# Shaping a nanobody against tenascin

The starting design is a 117-residue nanobody for which the model finds no reliable position on its target, a portion of the extracellular matrix protein tenascin. All structures and binding outcomes here are computed predictions, not measurements.

Target sequence: MRLDAPSQIEVKDVTDTTALITWMPPSQPVDGFELTYGIKDVPGDRTTIDLTEDENQYSIGNLKPDTEYEVSLISRRGDMSSNPAKETFTTGLAAALEHHHHHH

Starting nanobody: QVQLVESGGGLVQPGGSLRLSCAASRSTSSFHFMGWYRQAPGKERESVASHQIGSSENYADSVKGRFTISRDNAKNTVYLQMNSLKPEDTAVYYCTTLLRGGAGASWGQGTQVTVSS

In silico complex, binder last:
């Protein structure tokens, strides 16, 4: 009945509006994963992504700048689900895109 | 890396419609995320419409029911259909994408939309 959660969940390459989530799948066979993310401490505003068993990374867009997010990842197989693996991250400040682009 | 080129902007009267296109240098089937942002002079860039693959489409409240994001993988193109345009929709519109496992978003150079009588 116990299905192991994904391990080594990491949030990489964080920008003001994007992030890359990576993980190590459990050694047990799985049918896929469920990735859920949203602004930390704001319930009810969550996005859930269904992922296939072949995936060990996922790129998230449309994030708000300078905002703390929570990510939760569950392994699935048949009727079984793992406990969630969780991580947090904070997006960068809104890009001040004009500094290098102008007047050179 | 993905090169994106927006087109389809222009001058249109209030109540009119435009369809923006975003031609991609890579297959659009490889994107995890597609989005349209806009920036009016003196304002911050804001998200208009987006689609995170595996989830539903998202829209800014100000454009819900009027704008629709879509893609045509045969043409490697992402679209923004804009209906019932208002003067406050005037802005430069930018297409953005993320590849599967990609680091950081790719952005186009933008296309101007002006809604004026």
């Amino acid at each position: 009945m116990r299905l192991d959660a994904p391990s080594q969940i990491e949030v990489k390459d964080v920008t003001d509006t994007t992030a890359l989530i990576t993980w190590m799948p459990p050694s047990q066979p799985v049918d896929g994963f469920e990735l859920t993310y949203g602004i930390k401490d704001v319930p009810g505003d969550r996005t859930t992504i269904d992922l296939t068993e072949d995936e060990n990374q996922y790129s998230i867009g449309n994030l708000k700048p300078d905002t703390e997010y929570e990510v939760s990842l569950i392994s699935r197989r048949g009727d079984m689900s793992s406990n969630p693996a969780k991580e947090t991250f904070t997006t960068g400040l809104a890009a001040a895109l004009e500094h290098h682009h102008h007047h050179h | 890396q993905v090169q994106l080129v927006e087109s389809g902007g222009g001058l249109v009267q209030p109540g009119g419609s435009l369809r923006l296109s975003c031609a991609a240098s890579r297959s659009t089937s490889s994107f995890h995320f597609m989005g349209w942002y806009r920036q009016a002079p003196g304002k911050e860039r804001e998200s208009v419409a987006s689609h995170q693959i595996g989830s539903s489409e998202n829209y800014a409240d100000s454009v819900k029911g009027r704008f629709t994001i879509s893609r045509d993988n045969a043409k490697n193109t992402v679209y923004l259909q804009m209906n019932s345009l208002k003067p406050e929709d005037t802005a430069v519109y930018y297409c953005t994408t993320l590849l599967r496992g990609g680091a950081g978003a790719s952005w186009g150079q933008g296309t101007q939309v002006t809604v004026s009588s």

Residues are numbered sequentially along each chain, not by an antibody scheme. Each candidate carries one or more swaps and is compared with its parent, the best design so far.

## The three binding loops

What does L99F do in the binder's CDR3? It gives a predicted loss, and the starting design stays. An aromatic ring replaces a branched aliphatic side chain, but neither design docks reliably, so no contacts explain the result.

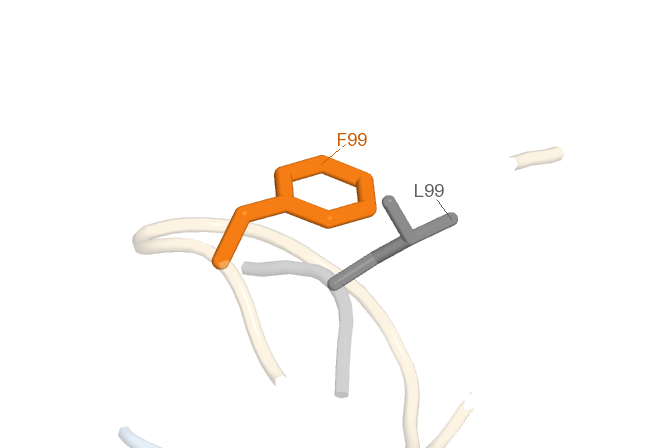
Close-up of L99F, with the old side chain gray and the new one orange; target residues, blue elsewhere, are too distant to appear. Only one of the repeated predictions is pictured each time, with dashes for its possible hydrogen bonds; the description keeps to bonds found in a majority of the models.

How does M34I+G54K, spanning CDR1 and CDR2, fare? This candidate is more likely to bind, by the model, and becomes the parent. It has a defined pose in which Lys54, replacing a glycine with no side chain, forms a salt bridge with target Glu55. Binder Ile34 makes no consistent target contact. The charge pair is a plausible cause, though the two swaps are not separated.

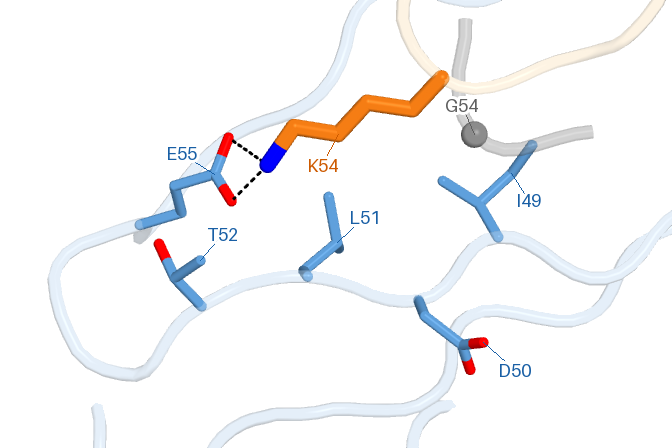
G54K beside target Ile49, Asp50, Leu51, Thr52 and Glu55.

What follows from F33V in CDR1? The predicted loss is large, and the parent stays. Binder Phe33 lies against the target loop at Gly61 and Asn62, whereas the valine variant has no dependable pose. Glycine leaves the backbone exposed, which probably suits a broad ring better than a short, branched side chain.

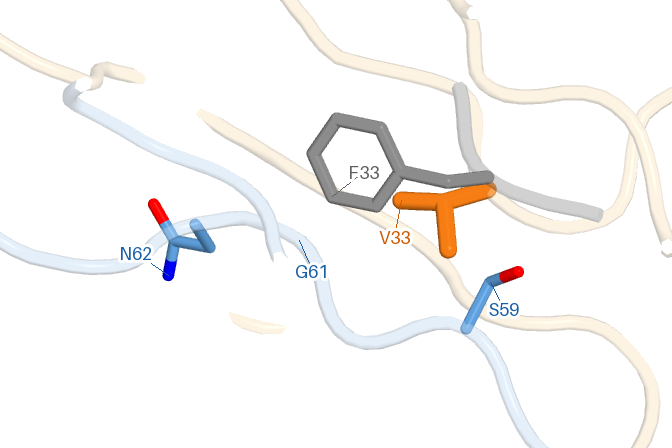
F33V laid onto the parent's pose, near target Ser59, Gly61 and Asn62.

## The target strand and loop from Tyr58 to Asn62

What happens with H32N, next door in CDR1? A predicted gain makes this the parent. Binder His32 rests on target Tyr58 and Ser59 and hydrogen-bonds to the Ser59 backbone; Asn32 keeps the Tyr58 contact and bonds to the Ser59 side chain.

Elsewhere, binder Gln52 trades a hydrogen bond with target Tyr37 for one with the Ser59 backbone. Binder Leu98 meets target Ile60, and the backbone of binder Leu99 bonds to target Ser59. The compact amide may let all three loops settle against this strand.

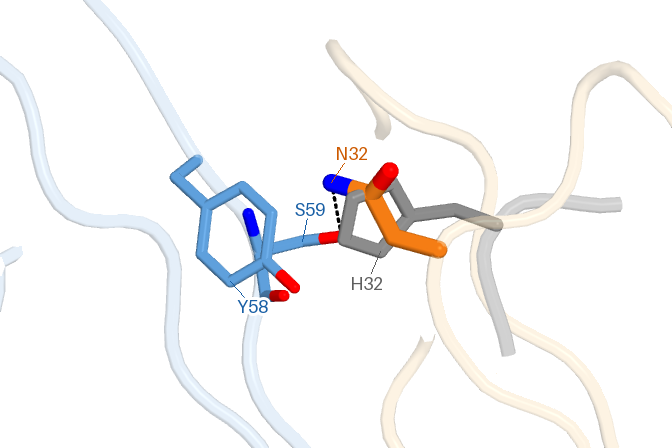
H32N with target Tyr58 and Ser59.

Where does Q52G+S55L in CDR2 lead? It is much less likely to bind, by the model, and is dropped. In the parent, Gln52 lies against target Tyr58 and Ile60, hydrogen-bonding to Tyr58 and the backbones of Ser59 and Gly61. Binder Ser55 only grazes target Thr47, Thr48 and Ile49. The candidate cannot be placed reliably. Glycine cannot supply the amide's bonds, but the added leucine may also matter.

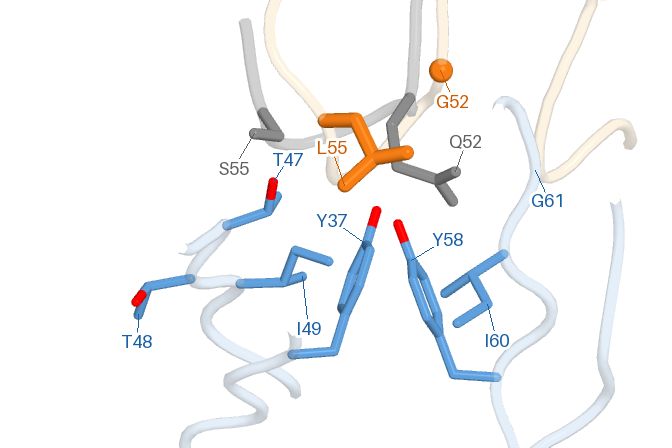
Q52G+S55L laid onto the parent's pose, with target residues including Thr47, Ile49, Tyr58 and Gly61.

What is the effect of N32L+Q52M? Again the predicted loss is large, and the parent stands. Both binder amides hydrogen-bond to the target strand around Tyr58 and Ser59, and with nonpolar replacements no clear pose emerges. The sizes change little, suggesting that at least one position needs its polar group.

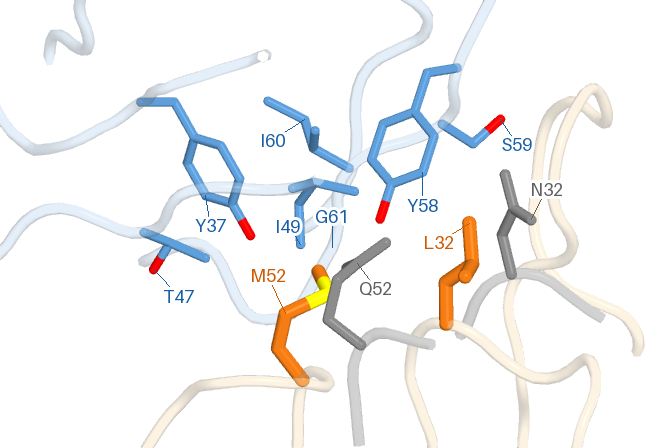
N32L+Q52M near target Tyr58, Ser59, Ile60 and Gly61.

How does F33V behave now that the parent carries Asn32? It still brings a large predicted loss, so Phe33 stays. This time there is a pose: binder Val33 touches target Gly61 but no longer covers Asn62. Binder Asn32 loses its bond to target Ser59, and binder Gln52 loses its hold on target Tyr58. New hydrogen bonds, from binder Tyr37 to target Asn62 and from binder Gln52 to target Tyr37, do not compensate. The ring seems to help position its neighbors.

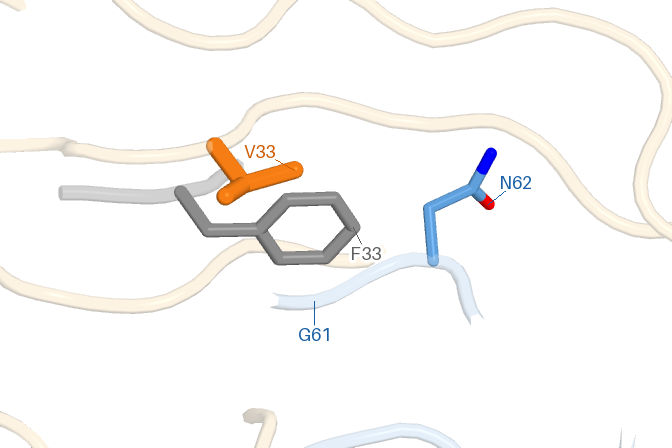
F33V against target Gly61 and Asn62.

What does lengthening an amide with N32Q do? The model rates it less likely to bind, and Asn32 is kept. Binder Gln32 touches target Tyr58 and Ser59, but its hydrogen bond moves to Tyr58. Binder Gln52 loses its bond to the target Ser59 backbone, while binder Leu98 and Tyr37 leave target Ile60 and Thr17, respectively. Other hydrogen bonds form, yet the extra carbon apparently disturbs the wider fit.

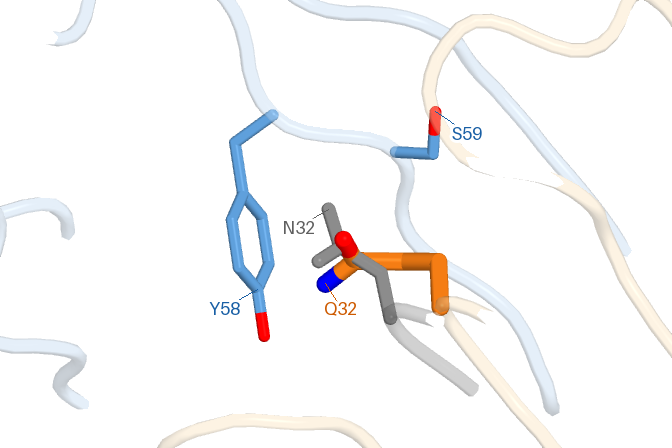
N32Q beside target Tyr58 and Ser59.

How does L98E+L99E in CDR3 turn out? A large predicted loss leaves the parent in place. Binder Leu98 nestles against target Thr18, Ser59 and Ile60, while binder Leu99 bonds to Ser59 through its backbone. With the glutamates, the pose becomes uncertain. Burying a charge at position 98 is a likely cost, although neither swap is tested alone.

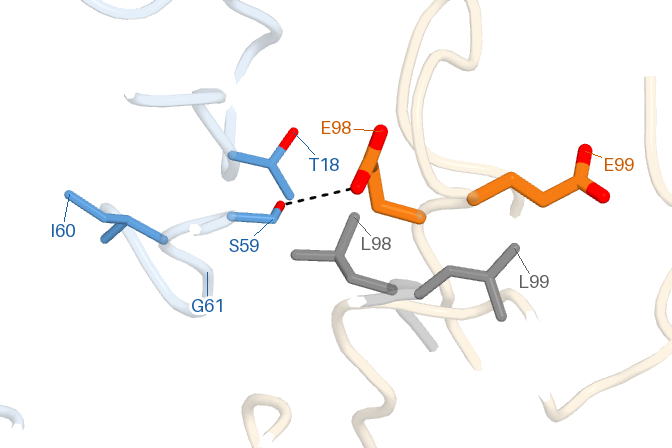
L98E+L99E near target Thr18, Ser59, Ile60 and Gly61.

## The target surface around Glu55 and Gln57

What comes of K54M in CDR2? The result is a predicted loss, and the lysine stays. Binder Lys54 lies along target Ile49 and pairs with Glu55, whereas neutral Met54 merely rests against Glu55. Binder Arg100 picks up a salt bridge to that glutamate without making up the difference, which suggests that the charge is useful at position 54 itself.

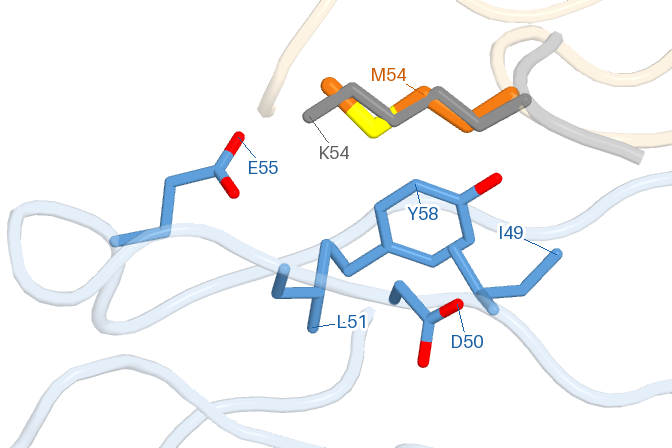
K54M with target Ile49, Asp50, Leu51, Glu55 and Tyr58.

And what of I53R, one position earlier? It yields a large predicted gain and becomes the parent. Binder Arg53 keeps the backbone hydrogen bond that Ile53 makes to target Tyr58 and adds a salt bridge with target Glu55. Binder Lys54 also gains a bond to the backbone of target Asp50. This acidic patch appears to welcome a second positive side chain.

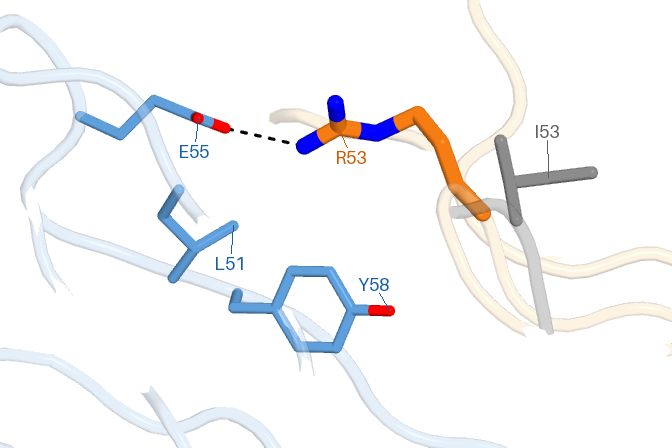
I53R near target Leu51, Glu55 and Tyr58.

What does S55A+G101Y change? By the model it is more likely to bind, and both swaps are carried forward. Binder Ala55 skims target Thr47 and Ile49 just as serine does. In CDR3, Tyr101 lies against target Gln57, which glycine hardly reaches. That added surface is the visible difference, though the pair shares the credit.

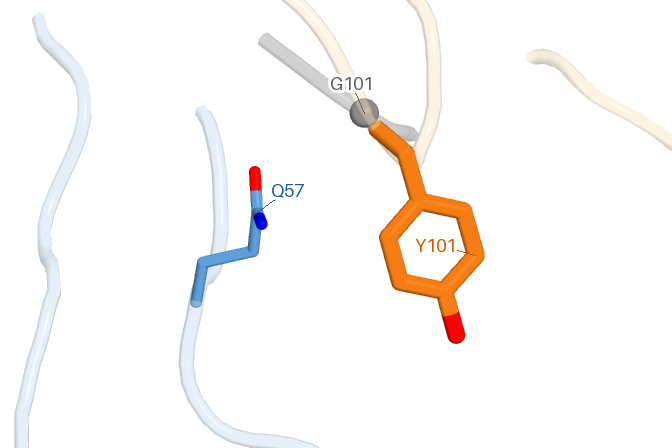
G101Y beside target Gln57.

How does R53K+K54L compare? This candidate shows a large predicted loss and is set aside. Binder Lys53 keeps the backbone bond to target Tyr58, and binder Leu54 still touches target Ile49. However, both salt bridges to target Glu55 vanish, along with the bond to Asp50. A positive charge somewhere in this loop seems insufficient; its reach and placement probably matter too.

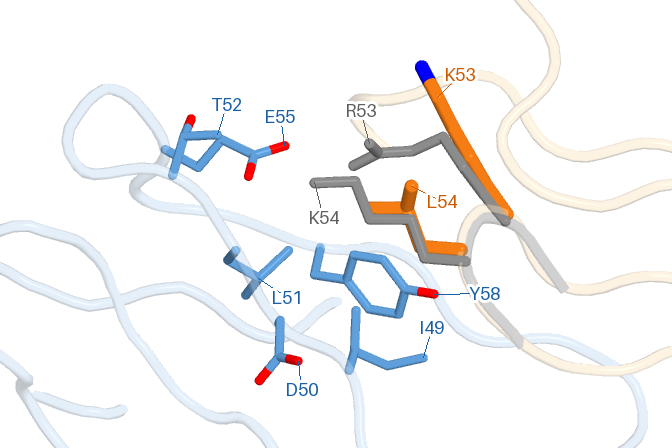
R53K+K54L with target residues including Ile49, Asp50, Glu55 and Tyr58.

What results from A55T+R100Q? It is less likely to bind, by the model, so the parent remains. Binder Thr55 sits more fully on target Thr47 and Ile49 than alanine does. Binder Gln100 hydrogen-bonds to target Glu55, whereas Arg100 only brushes Glu55 and Gln57. These closer contacts do not explain the loss, though removing a positive charge near the glutamate might contribute.

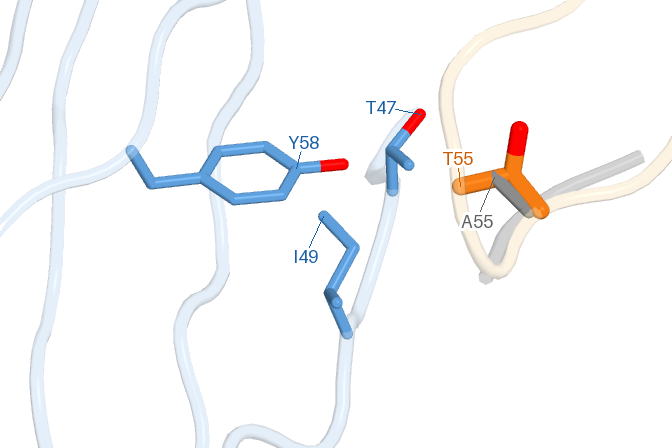
A55T near target Thr47, Ile49 and Tyr58.

## The Asn62 loop and the adjoining strand

What does F33G+A55S do? The model predicts a large loss, and neither swap is kept. The binder loses the ring that covers target Gly61 and Asn62, and no trustworthy pose remains. Serine at the lightly contacting position 55 is compatible with earlier parents, so the missing ring is the likelier cause.

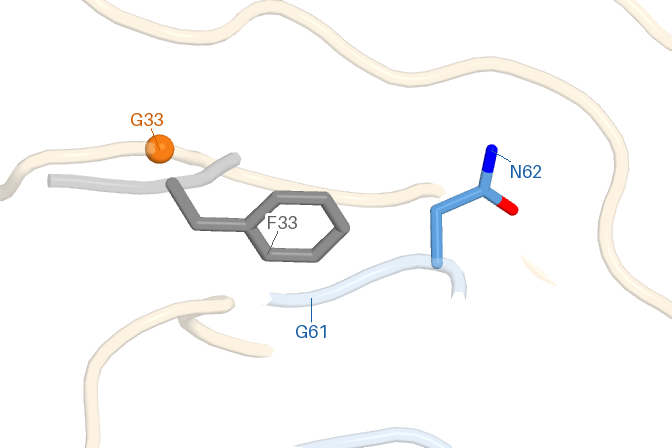
F33G laid onto the parent's pose at target Gly61 and Asn62.

How does S50T in CDR2 fare? Predicted binding is essentially unchanged, and the parent keeps Ser50. Both side chains touch target Asn62 and hydrogen-bond to it. Threonine retains the hydroxyl, and its extra methyl seems to be tolerated without adding anything.

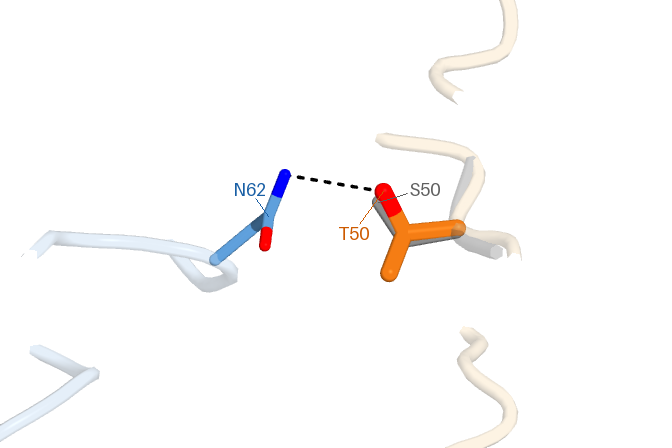
S50T beside target Asn62.

What happens with Q52Y+G104E? It is far less likely to bind, by the model, and is dropped. The parent's Gln52 bonds to target Tyr58, Ser59 and Gly61, while its Gly104 lightly meets target Asp13. The candidate has no settled pose. Tyrosine may be too bulky for the amide's place, and glutamate may repel the aspartate, but the effects cannot be separated.

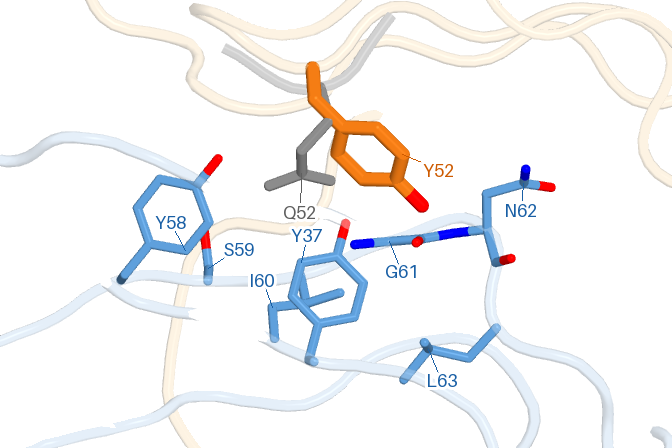
Q52Y laid onto the parent's pose, near target Tyr37 and Tyr58 through Leu63.

Where does N32M+R53V leave the design? It suffers a large predicted loss, and the parent holds. Binder Met32 touches target Tyr58 and Ser59 without asparagine's hydrogen bonds. Binder Val53 retains the backbone bond to target Tyr58 but cannot pair with Glu55. Bonds from binder Lys54 to target Asp50 and from binder Leu99 to target Ser59 also disappear. Nonpolar contact seems a poor substitute for this polar network.

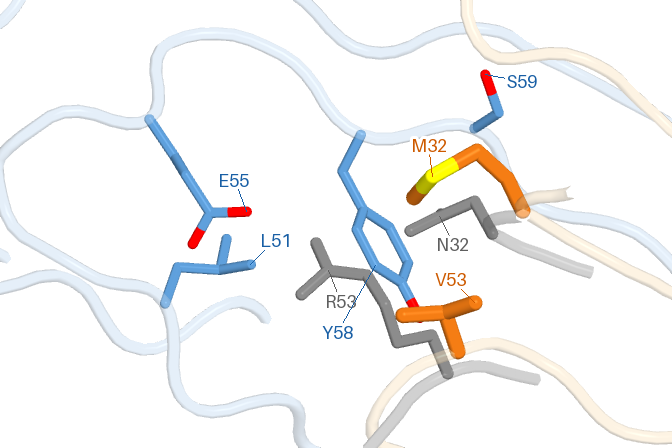
N32M+R53V with target Leu51, Glu55, Tyr58 and Ser59.

## The whole interface

The best design comes from the S55A+G101Y candidate and carries H32N+M34I+I53R+G54K+S55A+G101Y in all. It shows a large predicted gain over the start and has a confidently modelled interface.

Final nanobody: QVQLVESGGGLVQPGGSLRLSCAASRSTSSFNFIGWYRQAPGKERESVASHQRKASENYADSVKGRFTISRDNAKNTVYLQMNSLKPEDTAVYYCTTLLRYGAGASWGQGTQVTVSS

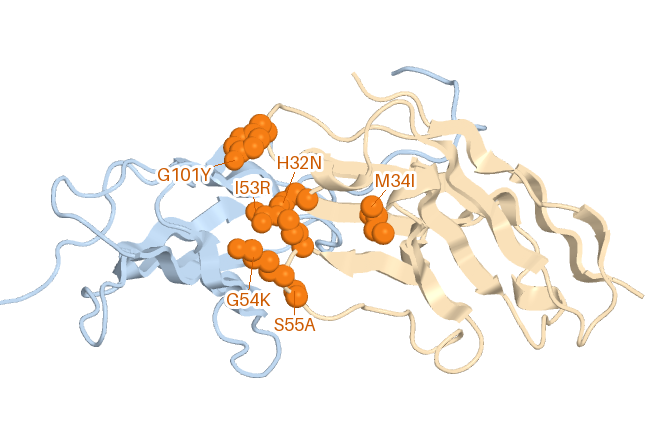
The final complex, with the target pale blue, the binder pale orange and side chains that differ from the start as orange spheres.

The predictions favor well-placed amides along the target's Tyr58 and Ser59: a short Asn at binder position 32 and Gln at 52, although the latter is changed only in paired swaps. Facing target Glu55, they favor positive side chains, specifically binder Arg53 and Lys54. Over target Gly61 and Asn62, they favor the broad ring of binder Phe33, with either Ser or Thr at binder position 50.

Binder Leu98 against target Thr18 and Ile60, and binder Tyr101 against target Gln57, also look useful, again on evidence from paired swaps. The binder's framework adds contacts that no swap tests: Tyr37 on target Thr17, Arg45 paired with target Asp16, and Ser47 bonded to target Asn62.

On the binder, the predictions argue against shrinking Phe33, lengthening Asn32, making the two amides nonpolar, removing the charge at 53 or 54, or placing glutamates at 98 and 99 together.